Client: Which surface of the target does the binder cover? The target is a cysteine metabolism repressor from Bacillota, and the starting design is a 68-residue minibinder.

Target: MKISTKGRYAVRFLVDLAEHKKDGFIALKDVAERQNISKKYLEQIVPLLNKSGILKANRGYQGGYMLAKDPKELTICEILKITEGSIAPVSCLDFEPIQCERAEECSTLYIWQGLYKVITDYLDGITIQDVVDREAENSYDNYMI

Starting design: GSLPEVDQVLQMQEDLQNRADQNGSLSEELKELLAQMFESLLDRHIDDGMSVEEVAAQAQEIADEYLQ

The two are predicted to dock like this:
Amino acid sequence: MKISTKGRYAVRFLVDLAEHKKDGFIALKDVAERQNISKKYLEQIVPLLNKSGILKANRGYQGGYMLAKDPKELTICEILKITEGSIAPVSCLDFEPIQCERAEECSTLYIWQGLYKVITDYLDGITIQDVVDREAENSYDNYMI
Amino acid sequence: GSLPEVDQVLQMQEDLQNRADQNGSLSEELKELLAQMFESLLDRHIDDGMSVEEVAAQAQEIADEYLQ
């Protein structure tokens, strides 16, 4: 399993919206400049997030965005499922009911189910607000001289 | 890694995806596979430090194999 640039940059985008939530709707241009992310790339990512209902849009799709959910309730697991489609360690865990392509995979499935639970529990334990709070702690440098 | 270089890679992805979408002989399954392959080119540039020229060479190789 590898978290793509799309997933990582989606998290950075949402953190930026949370940090600037007092400003209301945020233009993609402003996020792109602050985060040093291609605006063209944000334009590919935002539709995924908007379709899932975690964003509000103003004056059509590209006028500006804000979080539709409290950043304390928006988990990393939720975001990565939107951008990655699946965060399961093996493909048979993407199905309900679970599909095993090989007999040996069925006999070891409990290992991957356990790993999947660990991954999802960990990522569900981290919110966008947690990331905002950590960045605020790290951004102050009282040793400038 | 610079933003102009990222935009170049994104443009390559868009151009290749448009060629694949306009190719009436490709199945929807193959179009989806190609989309994943094109999307990974950005990760190679950003994460693996591949130059724009190296990414373009890989993009051309995929196009030669699947978009002829």

Consultant: It covers two neighbouring stretches of helix and loop. One, near the target's N-terminus, includes Ser4, Thr5, Lys6, Arg8 and Tyr9. The other includes Asn36, Ile37, Ser38, Lys40, Tyr41 and Gln44. The binder's first two helices lie against them. All the structures and binding effects here are computed, and only experiments could confirm them.

Client: Do the binder changes D7Q, L10M and D43Q together disrupt association with the target?

Consultant: Yes, association is predicted to suffer. In the starting design, Asp7 hydrogen-bonds to target Ser38, Leu10 rests against target Lys40 and Tyr41, and Asp43 hydrogen-bonds to target Thr5, including its backbone. Longer, uncharged replacements may fit these spots poorly, but the mutant's placement is uncertain and no single change can be blamed.

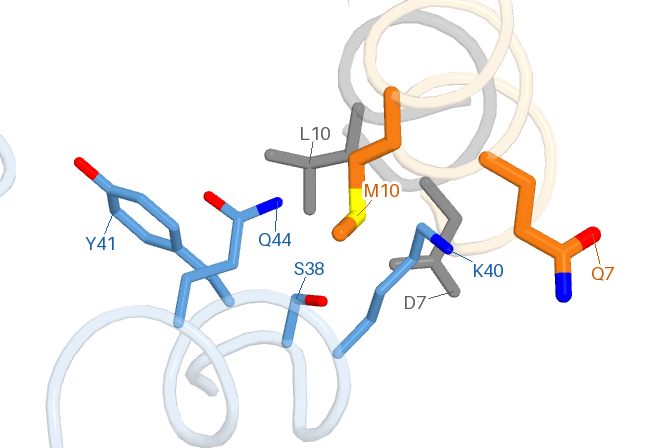
L10M and D7Q overlaid on the earlier pose near target Ser38, Lys40 and Tyr41, with old side chains gray, new ones orange and target residues blue. Here and below, any dashes link polar atoms that lie close in one sampled model; the text follows the consensus of the predictions, so the two can differ.

Client: How do L3N, E14L and E39M change affinity?

Consultant: They probably lower it. Binder Leu3 sits against target Asn36 and Ile37, while Glu14 and Glu39 form salt bridges with target Lys40 and Lys6, respectively. The mutant gives up a hydrophobic side chain and both charges, and no reliable pose emerges to show which loss matters.

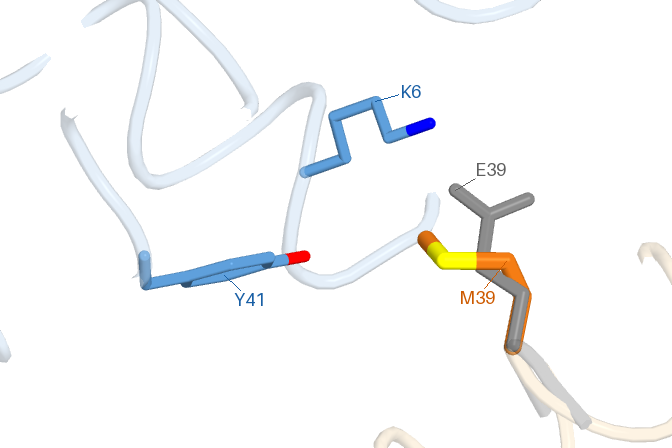
E39M overlaid on the earlier pose near target Lys6 and Tyr41.

Client: Should L10H, Q13G, E39L and D43N be considered a gain-of-binding mutant?

Consultant: No, it is predicted to lose binding. It alters the binder's contacts with target Lys40, Tyr41, Lys6 and Thr5 at once. Binder Gln13 only grazes target Gln44, though glycine there could loosen the first helix. With the complex poorly defined, these causes cannot be separated.

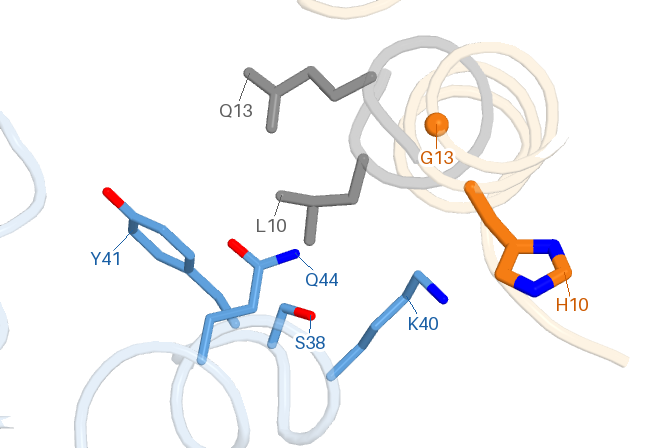
L10H and Q13G overlaid on the earlier pose near target Lys40, Tyr41 and Gln44.

Client: Would you classify binding with L10N alone as increased, decreased or unchanged?

Consultant: Decreased, in the prediction. Binder Leu10 offers a nonpolar surface to the ring of target Tyr41 and the carbon chain of target Lys40. Asparagine is shorter and polar, so it likely covers them less well, although its own contacts are unresolved.

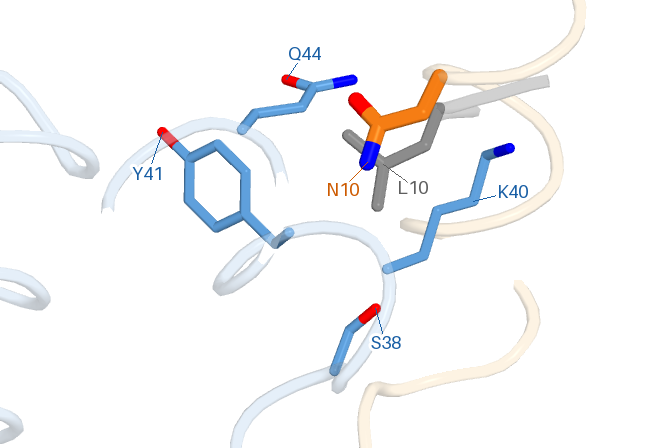
L10N overlaid on the earlier pose near target Ser38, Lys40, Tyr41 and Gln44.

Client: Is D43L an improvement over the best design so far?

Consultant: No, it is a predicted step backward. On the binder's second helix, Asp43 hydrogen-bonds to target Thr5, and leucine's side chain cannot do that. The mutant has no dependable pose, but leaving the target's polar groups without a partner is a plausible cost.

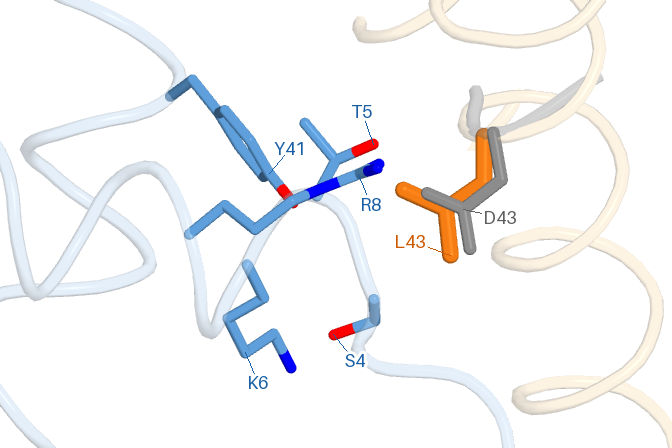
D43L overlaid on the earlier pose near target Ser4, Thr5 and Lys6.

Client: Does L3N by itself disrupt association?

Consultant: Yes, the prediction is for weaker association, with no clear binding arrangement. Binder Leu3 lies along the target loop at Asn36 and Ile37. A small amide probably makes a poorer neighbour for that isoleucine than leucine does.

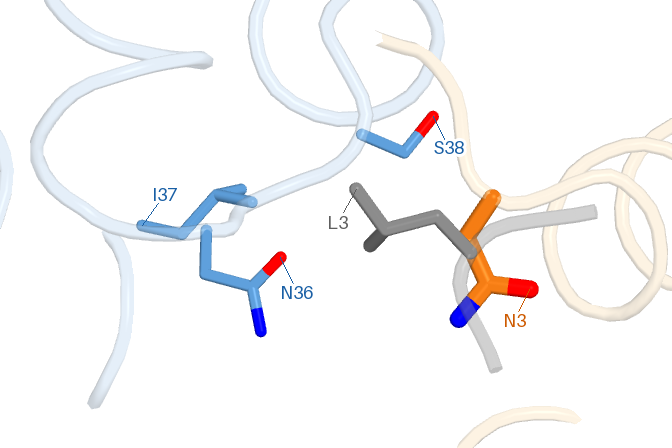
L3N beside target Asn36, Ile37 and Ser38.

Client: How do L10V, E14A, E39D and I46T change affinity?

Consultant: They probably lower it. All four shorten binder side chains: Leu10 against target Lys40 and Tyr41, the glutamates paired with target Lys40 and Lys6, and Ile46 against target Tyr9. The replacements may fall short of their partners, but the pose is too uncertain to tell.

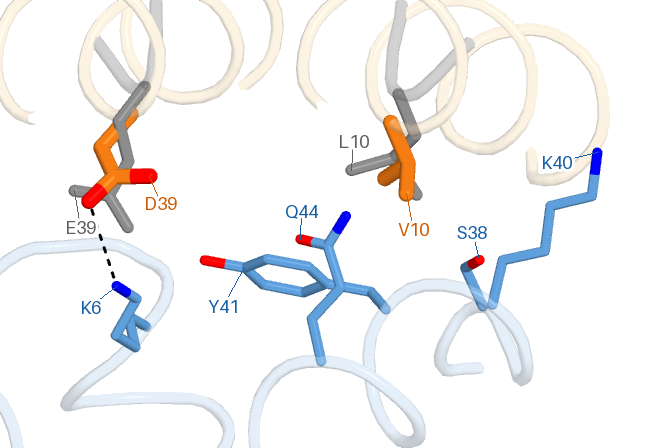
L10V and E39D near target Lys6, Lys40 and Tyr41.

Client: Does the mutant with L3F, Q11L and D43K gain binding?

Consultant: No, a loss is expected. It puts a ring where binder Leu3 meets the target loop and replaces Gln11, which just brushes target Lys40. It also swaps Asp43, the partner of target Thr5, for a positive charge near target Lys6 and Arg8. Repulsion is conceivable, though no trustworthy pose supports it.

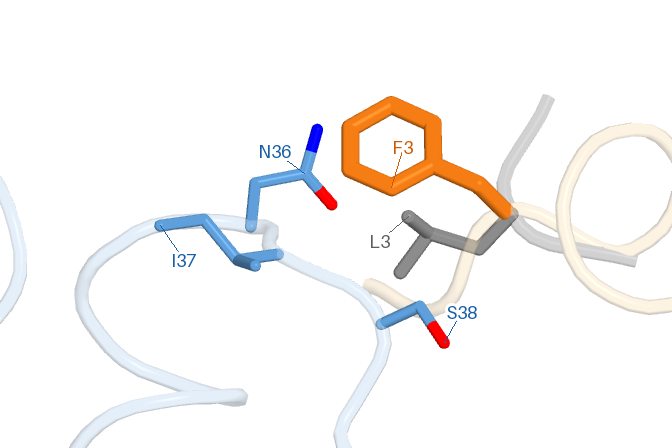
L3F overlaid on the earlier pose near target Asn36, Ile37 and Ser38.

Client: With Q11D, A20V and E61A, is binding increased, decreased or unchanged?

Consultant: Increased, by prediction. Where binder Gln11 hardly reaches target Lys40, Asp11 forms a salt bridge with it. Binder positions 20 and 61 have no consistent target contact before or after. The charge pair is the likeliest explanation, though it is not tested alone. All three changes carry forward into the best design so far.

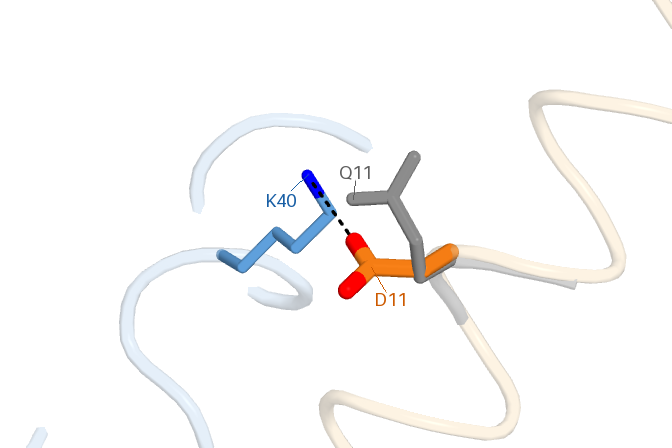
Q11D beside target Lys40.

Client: Is the mutant with D7S, L10K, Q13W and E39F an improvement on that?

Consultant: No, it is a large predicted step backward, and its placement is unresolved. Lysine replaces the binder leucine next to target Lys40, bringing like charges together. The aspartate bonded to target Ser38 shrinks, and bulky rings arrive near target Gln44 and Lys6. Any of these could contribute.

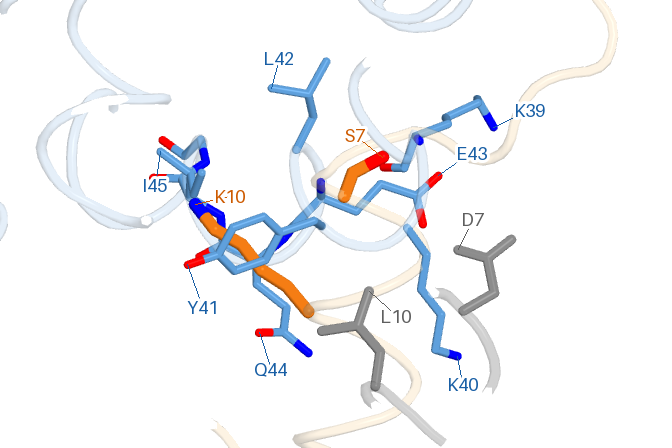
L10K and D7S overlaid on the earlier pose near target Lys40, Tyr41 and Gln44.

Client: Does L3Y disrupt association?

Consultant: Yes, modelled association is weaker. Binder Tyr3 keeps leucine's contacts with target Asn36 and Ile37, reaches Ser38 and hydrogen-bonds to the Asn36 backbone. Elsewhere, binder Asp7 settles against target Lys40 and Asp47 pairs with target Lys2, but Glu14 loses its salt bridge to target Lys40. The contacts do not clearly explain the decline, and a new hydrogen bond evidently need not help overall.

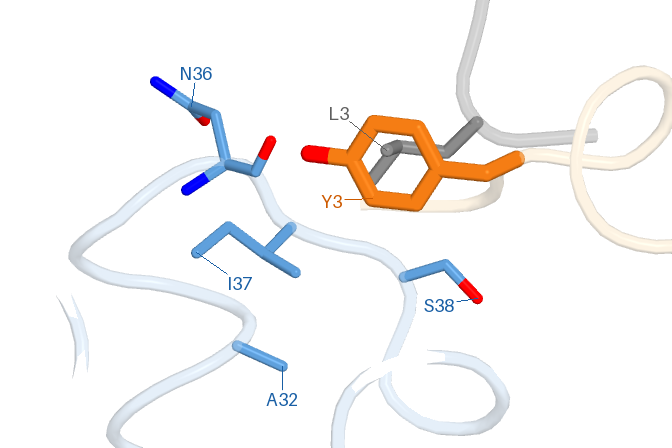
L3Y beside target Asn36, Ile37 and Ser38.

Client: How do L3K, V6I, D43T and D47N change affinity?

Consultant: They probably lower it sharply. The mutant puts charge at binder position 3 beside target Ile37 and enlarges Val6, which skims target Ser38. It also removes the carboxylates that bond to target Thr5 and form a salt bridge with target Arg8. Both stretches of the site are affected, and no convincing pose shows which matters more.

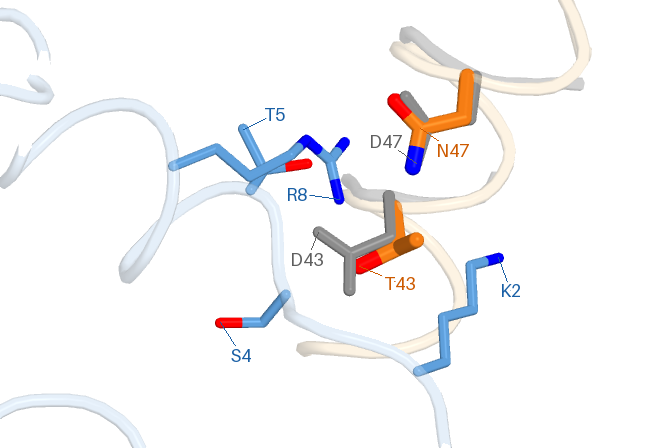
D47N and D43T overlaid on the earlier pose near target Lys2, Thr5 and Arg8.

Client: Should L42W be considered a gain-of-binding mutant?

Consultant: No, it is predicted to lose a great deal of binding. Binder Leu42, on the second helix, nestles against target Tyr41. Tryptophan is also hydrophobic but much larger, so crowding is a reasonable guess, though its position cannot be established.

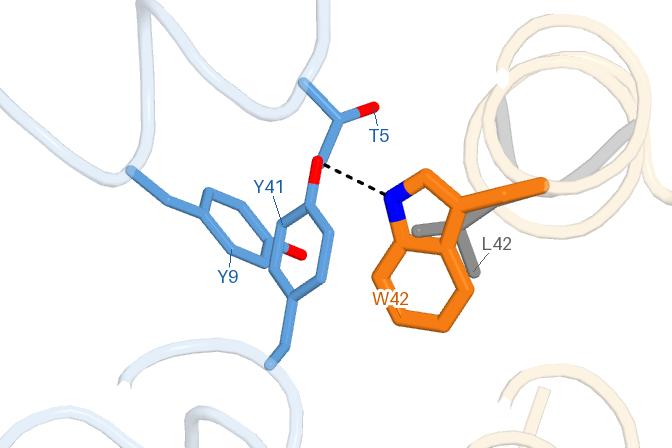
L42W near target Thr5, Tyr9 and Tyr41.

Client: How would you classify the effect of E39Q on binding?

Consultant: Greatly increased, according to the prediction. Binder Glu39 has a salt bridge with target Lys6. Gln39 gives that up, lies against target Ser4 and Lys6, and hydrogen-bonds to target Tyr41. Binder Gln13 also gains a hydrogen bond to target Gln44, and Asp43 fits against target Ser4 and Thr5. An amide can both donate and accept hydrogen bonds, which may suit this spot better than a charge. E39Q joins the best design so far.

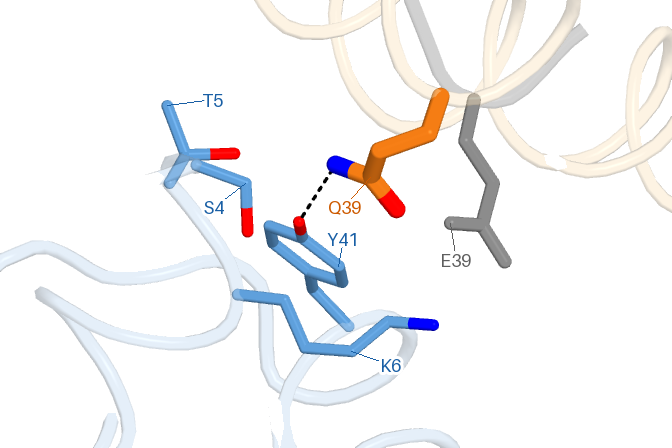
E39Q among target Ser4, Thr5, Lys6 and Tyr41.

Client: Is the mutant with M12L, Q13L, G24P and E32R an improvement?

Consultant: Yes, a predicted improvement. None of the new binder residues touches the target consistently, and Leu13 gives up glutamine's hydrogen bond to target Gln44, so their contacts do not explain it. Leucines in the first helix or proline in the following loop might steady the binder, but that is speculation. All four changes are kept.

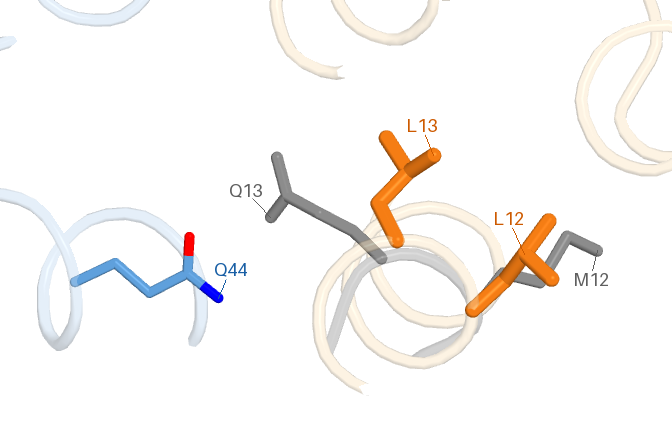
Q13L and M12L, shown with target Gln44.

Client: Does L10F disrupt association?

Consultant: Yes, severely in the prediction. Binder Phe10 still meets target Lys40 and Tyr41 and also reaches Gln44. Binder Gln39, Ile46 and Asp47 pick up contacts with target Gln44, Tyr41 and Thr5, respectively. However, Gln39 loses its contact with target Ser4 and its hydrogen bond to target Lys6, and Asp7 leaves target Lys40. The larger ring seems to shift the interface into a poorer fit.

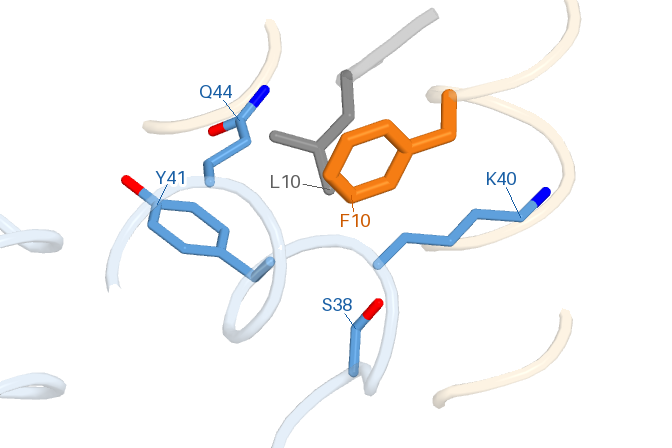
L10F beside target Ser38, Lys40, Tyr41 and Gln44.

Client: How does Q39R change affinity?

Consultant: It probably lowers it greatly. In the best design so far, binder Gln39 touches target Ser4 and hydrogen-bonds to target Thr5, Lys6 and Tyr41. Arginine is longer, cannot accept hydrogen bonds with its side chain, and brings positive charge near that lysine. These are likely reasons only, since the mutant's pose is uncertain.

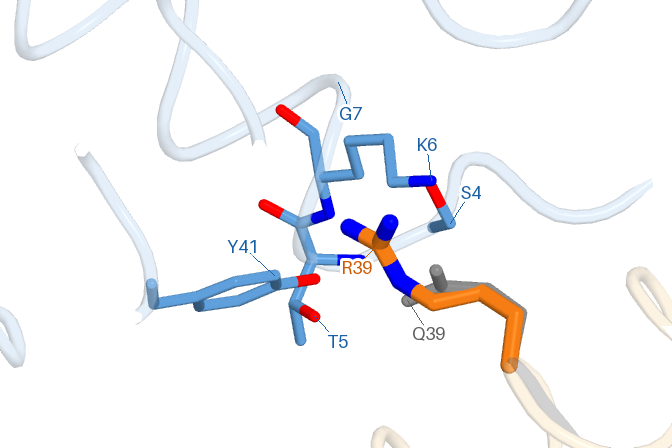
Q39R overlaid on the earlier pose near target Ser4, Thr5, Lys6 and Tyr41.

Client: Does the mutant with L3I, E14A and L42Y gain binding?

Consultant: No, a large loss is predicted. Binder Ile3 keeps only target Ser38, losing leucine's contacts with Asn36 and Ile37. Binder Glu14 by now only grazes target Gln44, and alanine has no lasting contact. Binder Tyr42 touches target Thr5 as well as Tyr41, while Gln39 parts from target Lys6 and Ile46 from target Tyr9. The added bulk may displace the second helix, but no change is isolated.

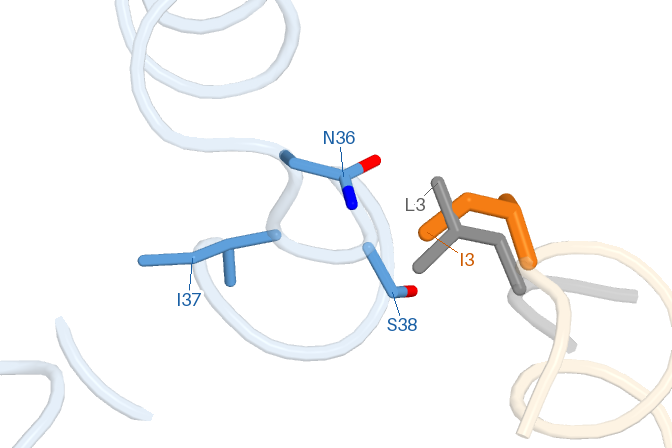
L3I beside target Asn36, Ile37 and Ser38.

Client: With V6I, Q39R and D43A, is binding increased, decreased or unchanged?

Consultant: Greatly decreased, by prediction, with no reliable pose. Binder Val6 has only a glancing contact with target Ser38, whereas Gln39 and Asp43 supply the hydrogen bonds around target Thr5. Q39R alone already fares badly, so the other changes' effects remain unknown.

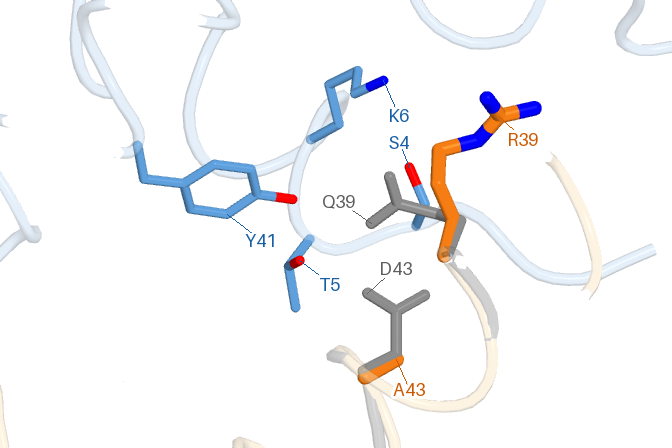
Q39R and D43A overlaid on the earlier pose near target Ser4, Thr5, Lys6 and Tyr41.

Client: Which design comes out best overall?

Consultant: The one carrying Q11D, M12L, Q13L, A20V, G24P, E32R, E39Q and E61A. It is predicted to bind far better than the start, and its interface is modelled with confidence.

Final design: GSLPEVDQVLDLLEDLQNRVDQNPSLSEELKRLLAQMFQSLLDRHIDDGMSVEEVAAQAQAIADEYLQ

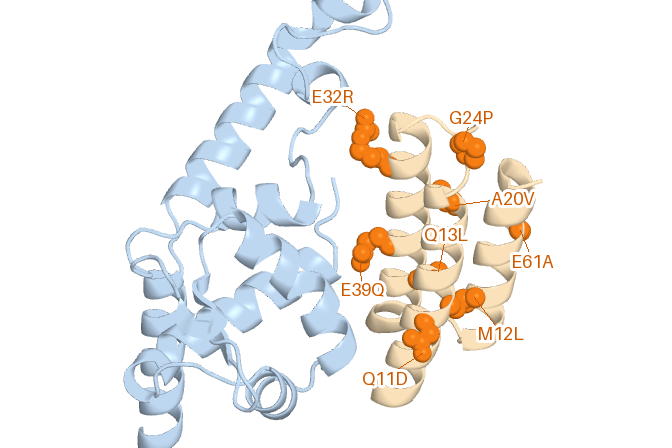
The whole final complex, with the target pale blue, the binder pale orange and side chains that differ from the start as orange spheres.

Client: What does this target want from a binder?

Consultant: The predictions favor moderately sized hydrophobic side chains with well-placed polar ones around them. Leucine suits binder position 3 against the target's Asn36 to Ser38 loop, position 10 against target Lys40 and Tyr41, and position 42 against target Tyr41. Binder Ile46 covers target Thr5 and Tyr9, though it is never changed alone.

Among polar positions, the clearest preference is glutamine at binder position 39, bonding to target Thr5, Lys6 and Tyr41, with aspartate at 43 also holding Thr5. The favored design has further aspartates at 7, 11 and 47, facing target Ser38, Lys40 and Arg8, but their evidence comes from contacts and combined changes.

The predictions argue against asparagine at binder positions 3 and 10, large aromatic rings at 3, 10 and 42, and leucine at 43. They also disfavor arginine at 39, where even a glutamate that forms a salt bridge does much less well than the neutral amide.